# Side-chain replacements in a minibinder against an Anaerolineae protein

The target is the molybdenum cofactor oxidoreductase dimerisation domain-containing protein from an Anaerolineae bacterium, or possibly one domain of it.

Target sequence: MAPTSTIVYPEQGALLDDRFVLVWGLAQDGWGVDRVDVSLDGGMTWDAALLGDAARDLLDSLGVPGVPPDDVVWAIQLEAASFHLAIRSRATDLADNSEPLRAPVRATVAHVSYWLPLMLEQR

Starting binder sequence: NEGPLPLTKENIKKYLSYSELQRIVRRVAREVSEEVPGDDEAEFKETMMRKLRRAVREAMEEKRRERARQ

Here is the predicted structure of the unmutated complex.
Amino acid sequence: MAPTSTIVYPEQGALLDDRFVLVWGLAQDGWGVDRVDVSLDGGMTWDAALLGDAARDLLDSLGVPGVPPDDVVWAIQLEAASFHLAIRSRATDLADNSEPLRAPVRATVAHVSYWLPLMLEQR
Amino acid sequence: NEGPLPLTKENIKKYLSYSELQRIVRRVAREVSEEVPGDDEAEFKETMMRKLRRAVREAMEEKRRERARQ
């Protein structure tokens, strides 16, 4: 009944080298997927991902391999506002049913430009 | 004896390349992620900063010692 989404990237516990974070995955529904919303902050703010051909075009431009040919693909790049990310996806189908929230995928921004200024601050 | 190197931007640039510094940041981030619960951002940041400052200073000191042997 409810649609589903799966985060393919990033994996749980990923260390991310860029403050512009790629999030992509797959979605399924018997009524058709209308949208997939993505949050980096555990569901406080959400942005709509690209779906289908637009998502595949983004992933192709970034050189992402192994994208399944027959599934609904979604993808988005977001600027991380925090170093510690709680990534969620939420699919909504054409009948306006939304996926229940699940545990987030956790990832960490491990980029020098983010941490170097903080490291040099004195307490 | 040389004494501890101050943790400054100038000293970091003097002894460490960008790639070496990035490698240190990744290693420390992995360690902290394994040790600190994912929901405590303040504890994560504090632990990360403490370990990162220590790791960077140690790396600079090692480079200084290495150059002194050459």

All structures and changes in binding described here are computed predictions, not measurements.

(1) Once Q to L at position 22 and D to G at position 39 are introduced, binding is expected to decrease relative to the starting design, which remains the baseline. In binder helix 2, Q22 hydrogen-bonds to the backbone of target A110 and V112; leucine still rests against V112 but cannot form those bonds. In the binder loop, glycine removes the salt bridge from D39 to target R106. Either polar loss could explain the decline, although contacts also shift elsewhere.

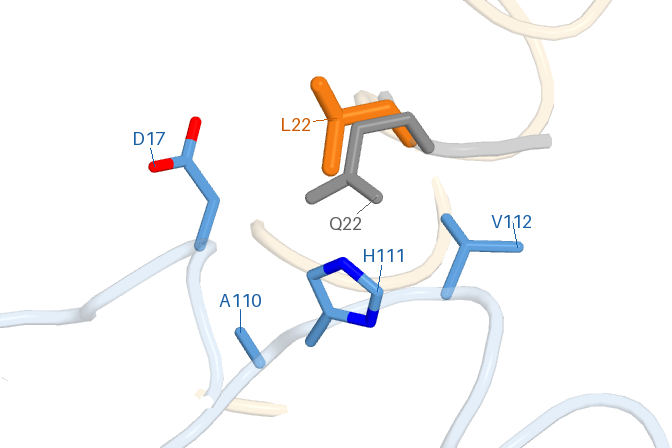
Q to L at position 22 near target D17, A110, H111 and V112, with the old side chain gray, the new one orange and target residues blue. Throughout, dashed lines are the polar contacts of just the one model drawn; the discussion ignores those that don't recur across predictions.

(2) If we introduce E to Q at position 41 and M to L at position 48, predicted binding holds about steady. Both lie in binder helix 3. Glutamine trades a hydrogen bond with target S82 for one with the backbone of target H84, while leucine lies against target W115 as methionine does. The exchanges appear roughly equivalent, and neither is kept.

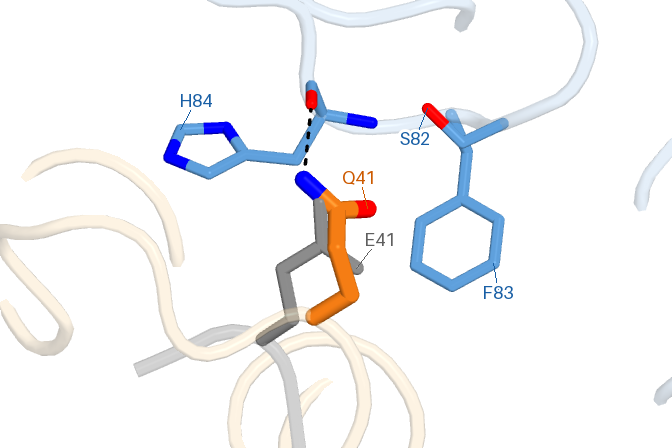
E to Q at position 41, with target S82, F83 and H84.

(3) The replacements K to F at position 9 and L to F at position 52 are about neutral for predicted affinity. In binder helix 1, F9 keeps the contact with target L120 and adds L116; in helix 3, F52 keeps target M119 and adds W115. Losses elsewhere, including the salt bridge between binder D39 and target R106, may offset the extra nonpolar contact. The baseline is unchanged.

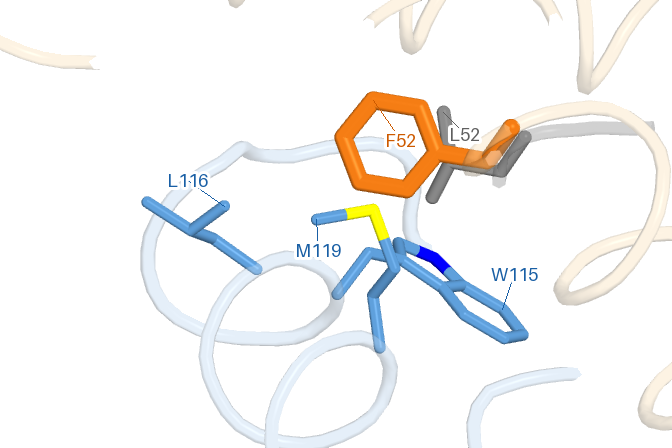
L to F at position 52, with target W115, L116 and M119.

(4) For L to V at position 21, the affinity prediction shows no real departure from the baseline. The shorter side chain still reaches target V112 from helix 2, which suggests that this contact does not need the full length of leucine. Binder L21 stays.

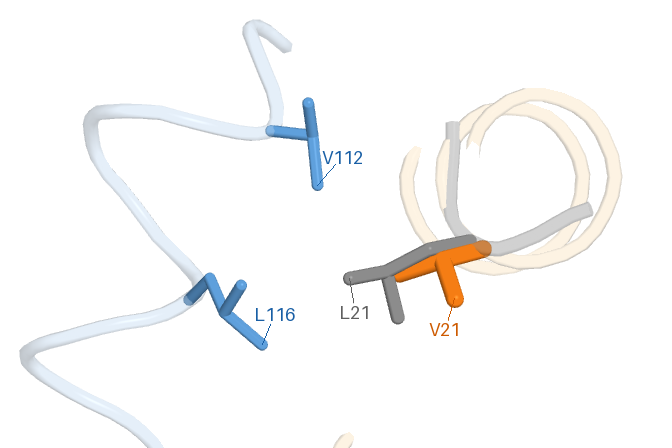
L to V at position 21, with target V112 and L116.

(5) F to L at position 44, compared with the baseline, produces roughly equivalent modelled binding. From helix 3, binder F44 touches target F83, H84, T108 and W115, whereas leucine reaches only F83 and H84. The ring's additional contacts therefore seem to contribute little overall. The replacement is not carried forward.

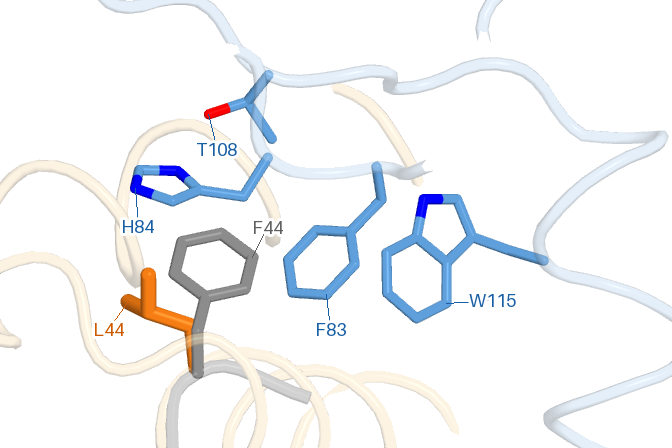
F to L at position 44, with target F83, H84, T108 and W115.

(6) Once V to I at position 25 and E to A at position 41 are made, binding is expected to increase. In helix 2, isoleucine meets the same target residues as valine: A110, V112 and W115. In helix 3, alanine stays against target H84 but gives up F83 and the hydrogen bond to S82; binder D39 also loses its salt bridge. Fuller packing at 25 or removal of charge at 41 might help, but their effects are not separated. Both replacements enter the baseline.

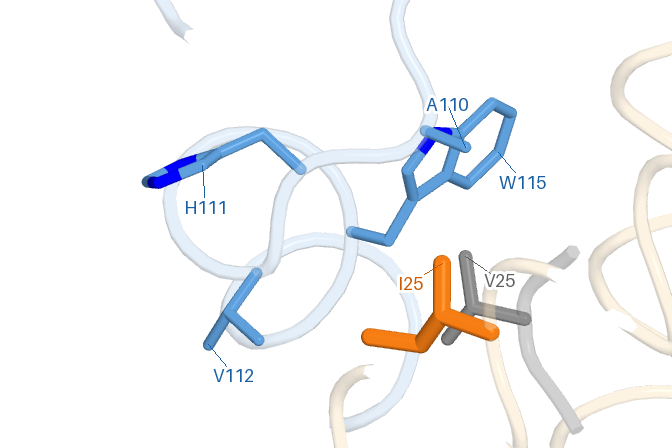
V to I at position 25, with target A110, H111, V112 and W115.

(7) If we introduce R to Y at position 53, computed binding stays about level. Binder R53, in helix 3, lies against target M119 and hydrogen-bonds to the backbone of target L118, M119 and E121. Tyrosine merely grazes target Q122. The contacts do not explain why this loss costs so little. R53 is retained.

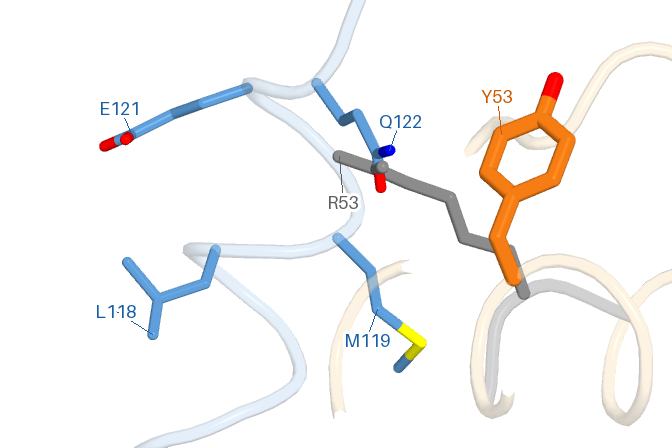
R to Y at position 53, with target L118, M119, E121 and Q122.

(8) The replacement R to I at position 26 enhances predicted affinity. In helix 2, arginine forms a salt bridge with target D17 and a hydrogen bond to the backbone of target L15, while isoleucine simply rests against D17. One possible reading is that arginine's bonds do not repay the cost of immobilizing and partly dehydrating a long, charged side chain. Binder I26 joins the baseline.

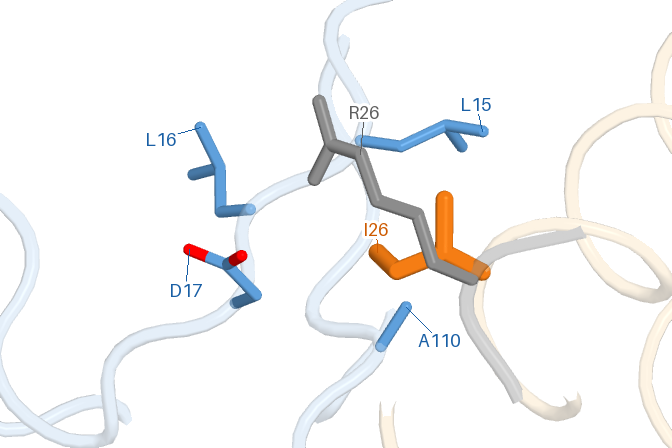
R to I at position 26, with target L15, L16, D17 and A110.

(9) For I to V at position 26 with G to P at position 38, the affinity prediction is an improvement over the baseline. Valine draws back from target D17, only brushing it and target L15 and A110. In the binder loop, glycine's faint contacts with target H84 and R106 give way to proline sitting against target G13. Proline also restricts the backbone and may steady the loop, though neither replacement can be credited alone. Both are carried forward.

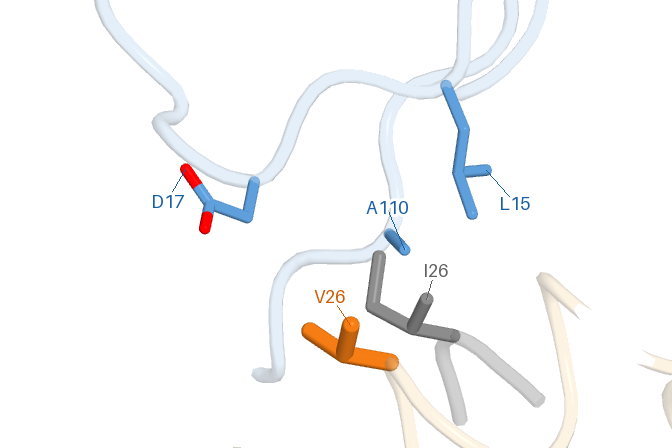
I to V at position 26, with target L15, D17 and A110.

(10) I to V at position 25 with R to I at position 30 produces predicted binding about equal to the baseline's. Valine keeps the contacts with target A110, V112 and W115 and adds H111. Farther along helix 2, isoleucine settles against target L15, which arginine only skims, and binder S33 also reaches L15. The replacements may each be neutral or may cancel; neither is adopted.

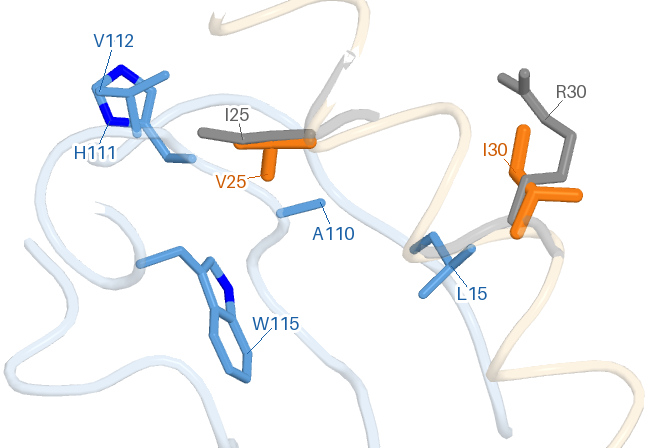
I to V at position 25 and R to I at position 30, with target L15, A110, H111, V112 and W115.

(11) Once L to I at position 7 is introduced, binding is expected to decrease. This binder loop residue touches target M119 in either form. Elsewhere, however, binder K9 loses its contact with target L120, and binder R53 no longer lies against target M119. The altered shape may disturb neighboring side chains, making the cost indirect. The baseline keeps L7.

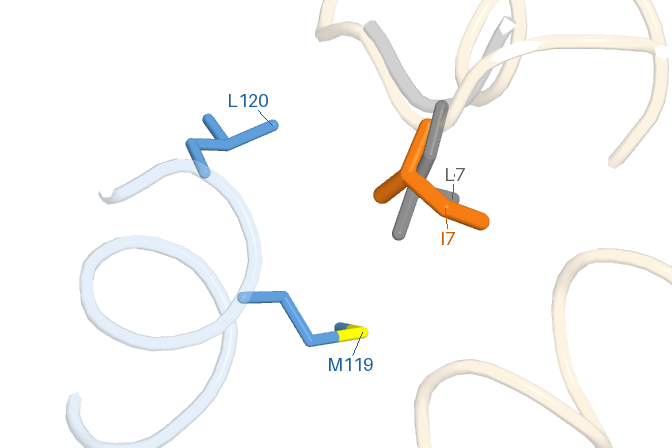
L to I at position 7, with target M119 and L120.

(12) If we introduce L to V at position 7 and L to T at position 21, modelled binding is about steady. Valine maintains the contact with target M119, the smaller and more polar threonine scarcely reaches target V112, and binder R53 loses its bond to the backbone of target L118. Valine branches near the backbone just as isoleucine does, so branching alone is unlikely to explain trial 11. The baseline stands.

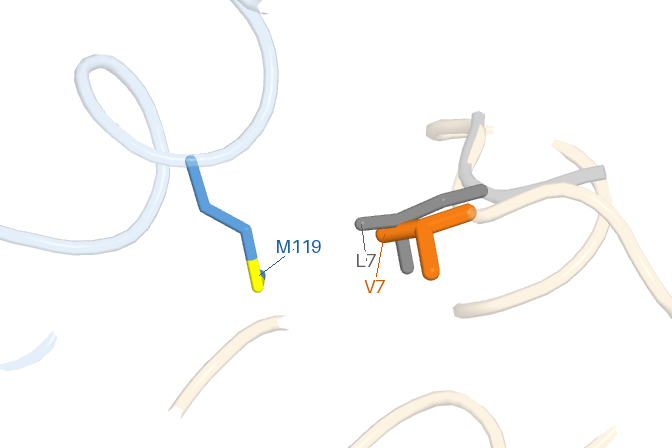
L to V at position 7, with target M119.

(13) The replacement F to I at position 44 raises predicted affinity. In this baseline, phenylalanine sits against target T108 and W115; isoleucine makes only glancing contact with these and with target F83 and H84. Meanwhile, binder S33 gains contact with target L15, and binder L52 with target W115. Isoleucine may let the helices seat better. Leucine is neutral in trial 5, so shape or the intervening replacements probably matter as well as size. I44 enters the baseline.

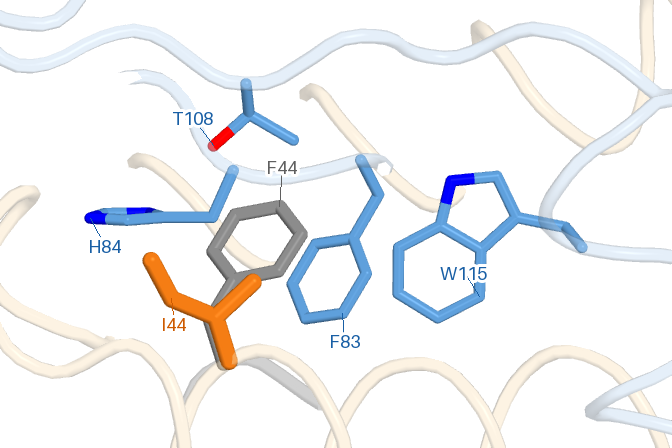
F to I at position 44, with target F83, H84, T108 and W115.

(14) For E to D at position 46, predicted affinity shows little departure from the baseline. Glutamate in helix 3 forms a salt bridge with target R123, while the shorter aspartate has no persistent target contact. The bridge thus appears to add little, as is common for ion pairs exposed to water. Binder E46 stays.

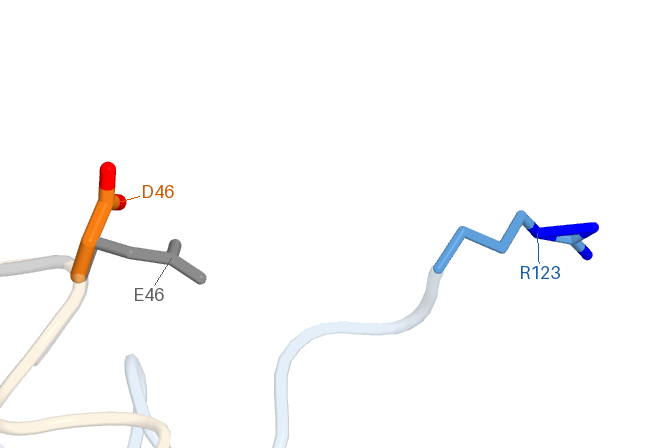
E to D at position 46, with target R123.

(15) P to H at position 38 with L to Y at position 52 produces far looser predicted binding than the baseline. In the binder loop, histidine keeps target G13 but loses Q12; in helix 3, tyrosine still meets target W115 and M119. Binder K9 and L21 lose contact with target L120 and V112, respectively, binder Y18 loses its hydrogen bond to target H111, and binder L7 gains backbone bonds to target E121. This suggests a shift in how the binder sits, perhaps from a freer loop or from accommodating tyrosine's hydroxyl. Neither replacement is kept.

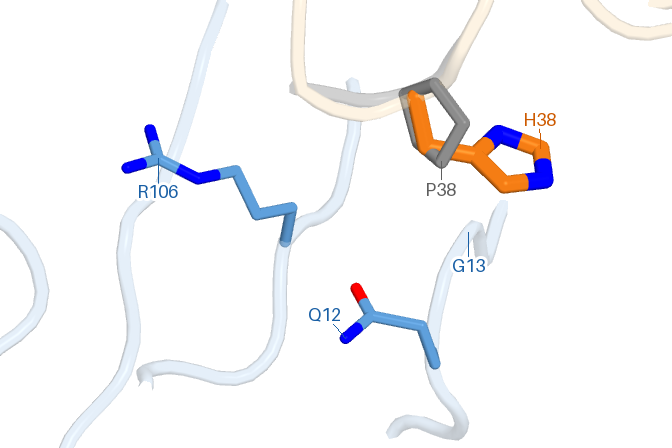
P to H at position 38, with target Q12, G13 and R106.

(16) Once V to L at position 26 and E to F at position 46 are made, binding is expected to stay about level. Leucine, like valine, only brushes target D17 and A110. Phenylalanine exchanges the salt bridge with target R123 for a light touch, again suggesting that the bridge is dispensable. The baseline is unchanged.

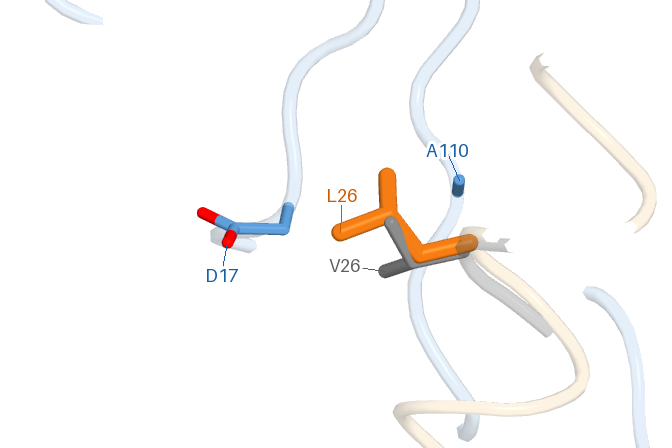
V to L at position 26, with target D17 and A110.

The best design overall comes from trial 13 and is predicted to bind far better than the start. It carries V to I at position 25, R to V at 26, G to P at 38, E to A at 41 and F to I at 44.

Final sequence: NEGPLPLTKENIKKYLSYSELQRIIVRVAREVSEEVPPDDAAEIKETMMRKLRRAVREAMEEKRRERARQ

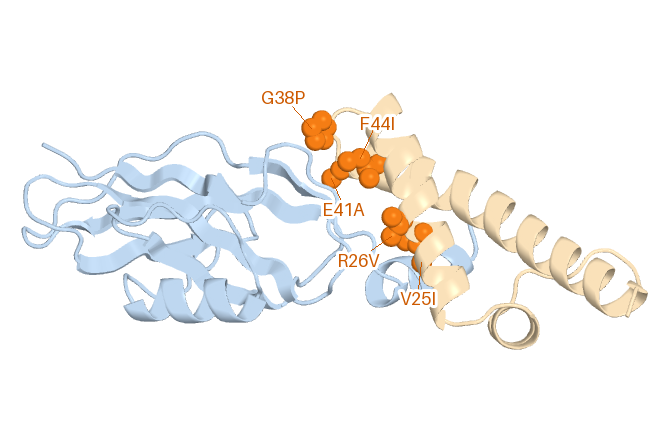
The final complex, with the target pale blue, the binder pale orange and side chains that differ from the start as orange spheres.

The predictions favor a binder that covers the target's helical residues V112, W115, L118 and M119 with nonpolar side chains. In the confidently modelled final interface, these come from binder L21, I25, M48, M49, L52 and V56. Around them, binder Y18 hydrogen-bonds to target H111, and binder Q22 and R53 to the target backbone. The predictions also favor an aliphatic residue over arginine at binder position 26 and isoleucine at 44. Proline at 38, isoleucine at 25 and alanine at 41 are supported only as members of paired replacements. Binder positions 21, 46, 48 and 53 tolerate the alternatives tried.

The predictions disfavor isoleucine at binder position 7, leucine at 22 combined with glycine at 39, and especially histidine at 38 combined with tyrosine at 52. More broadly, they appear to reward a good overall fit more than added aromatic bulk or any single salt bridge.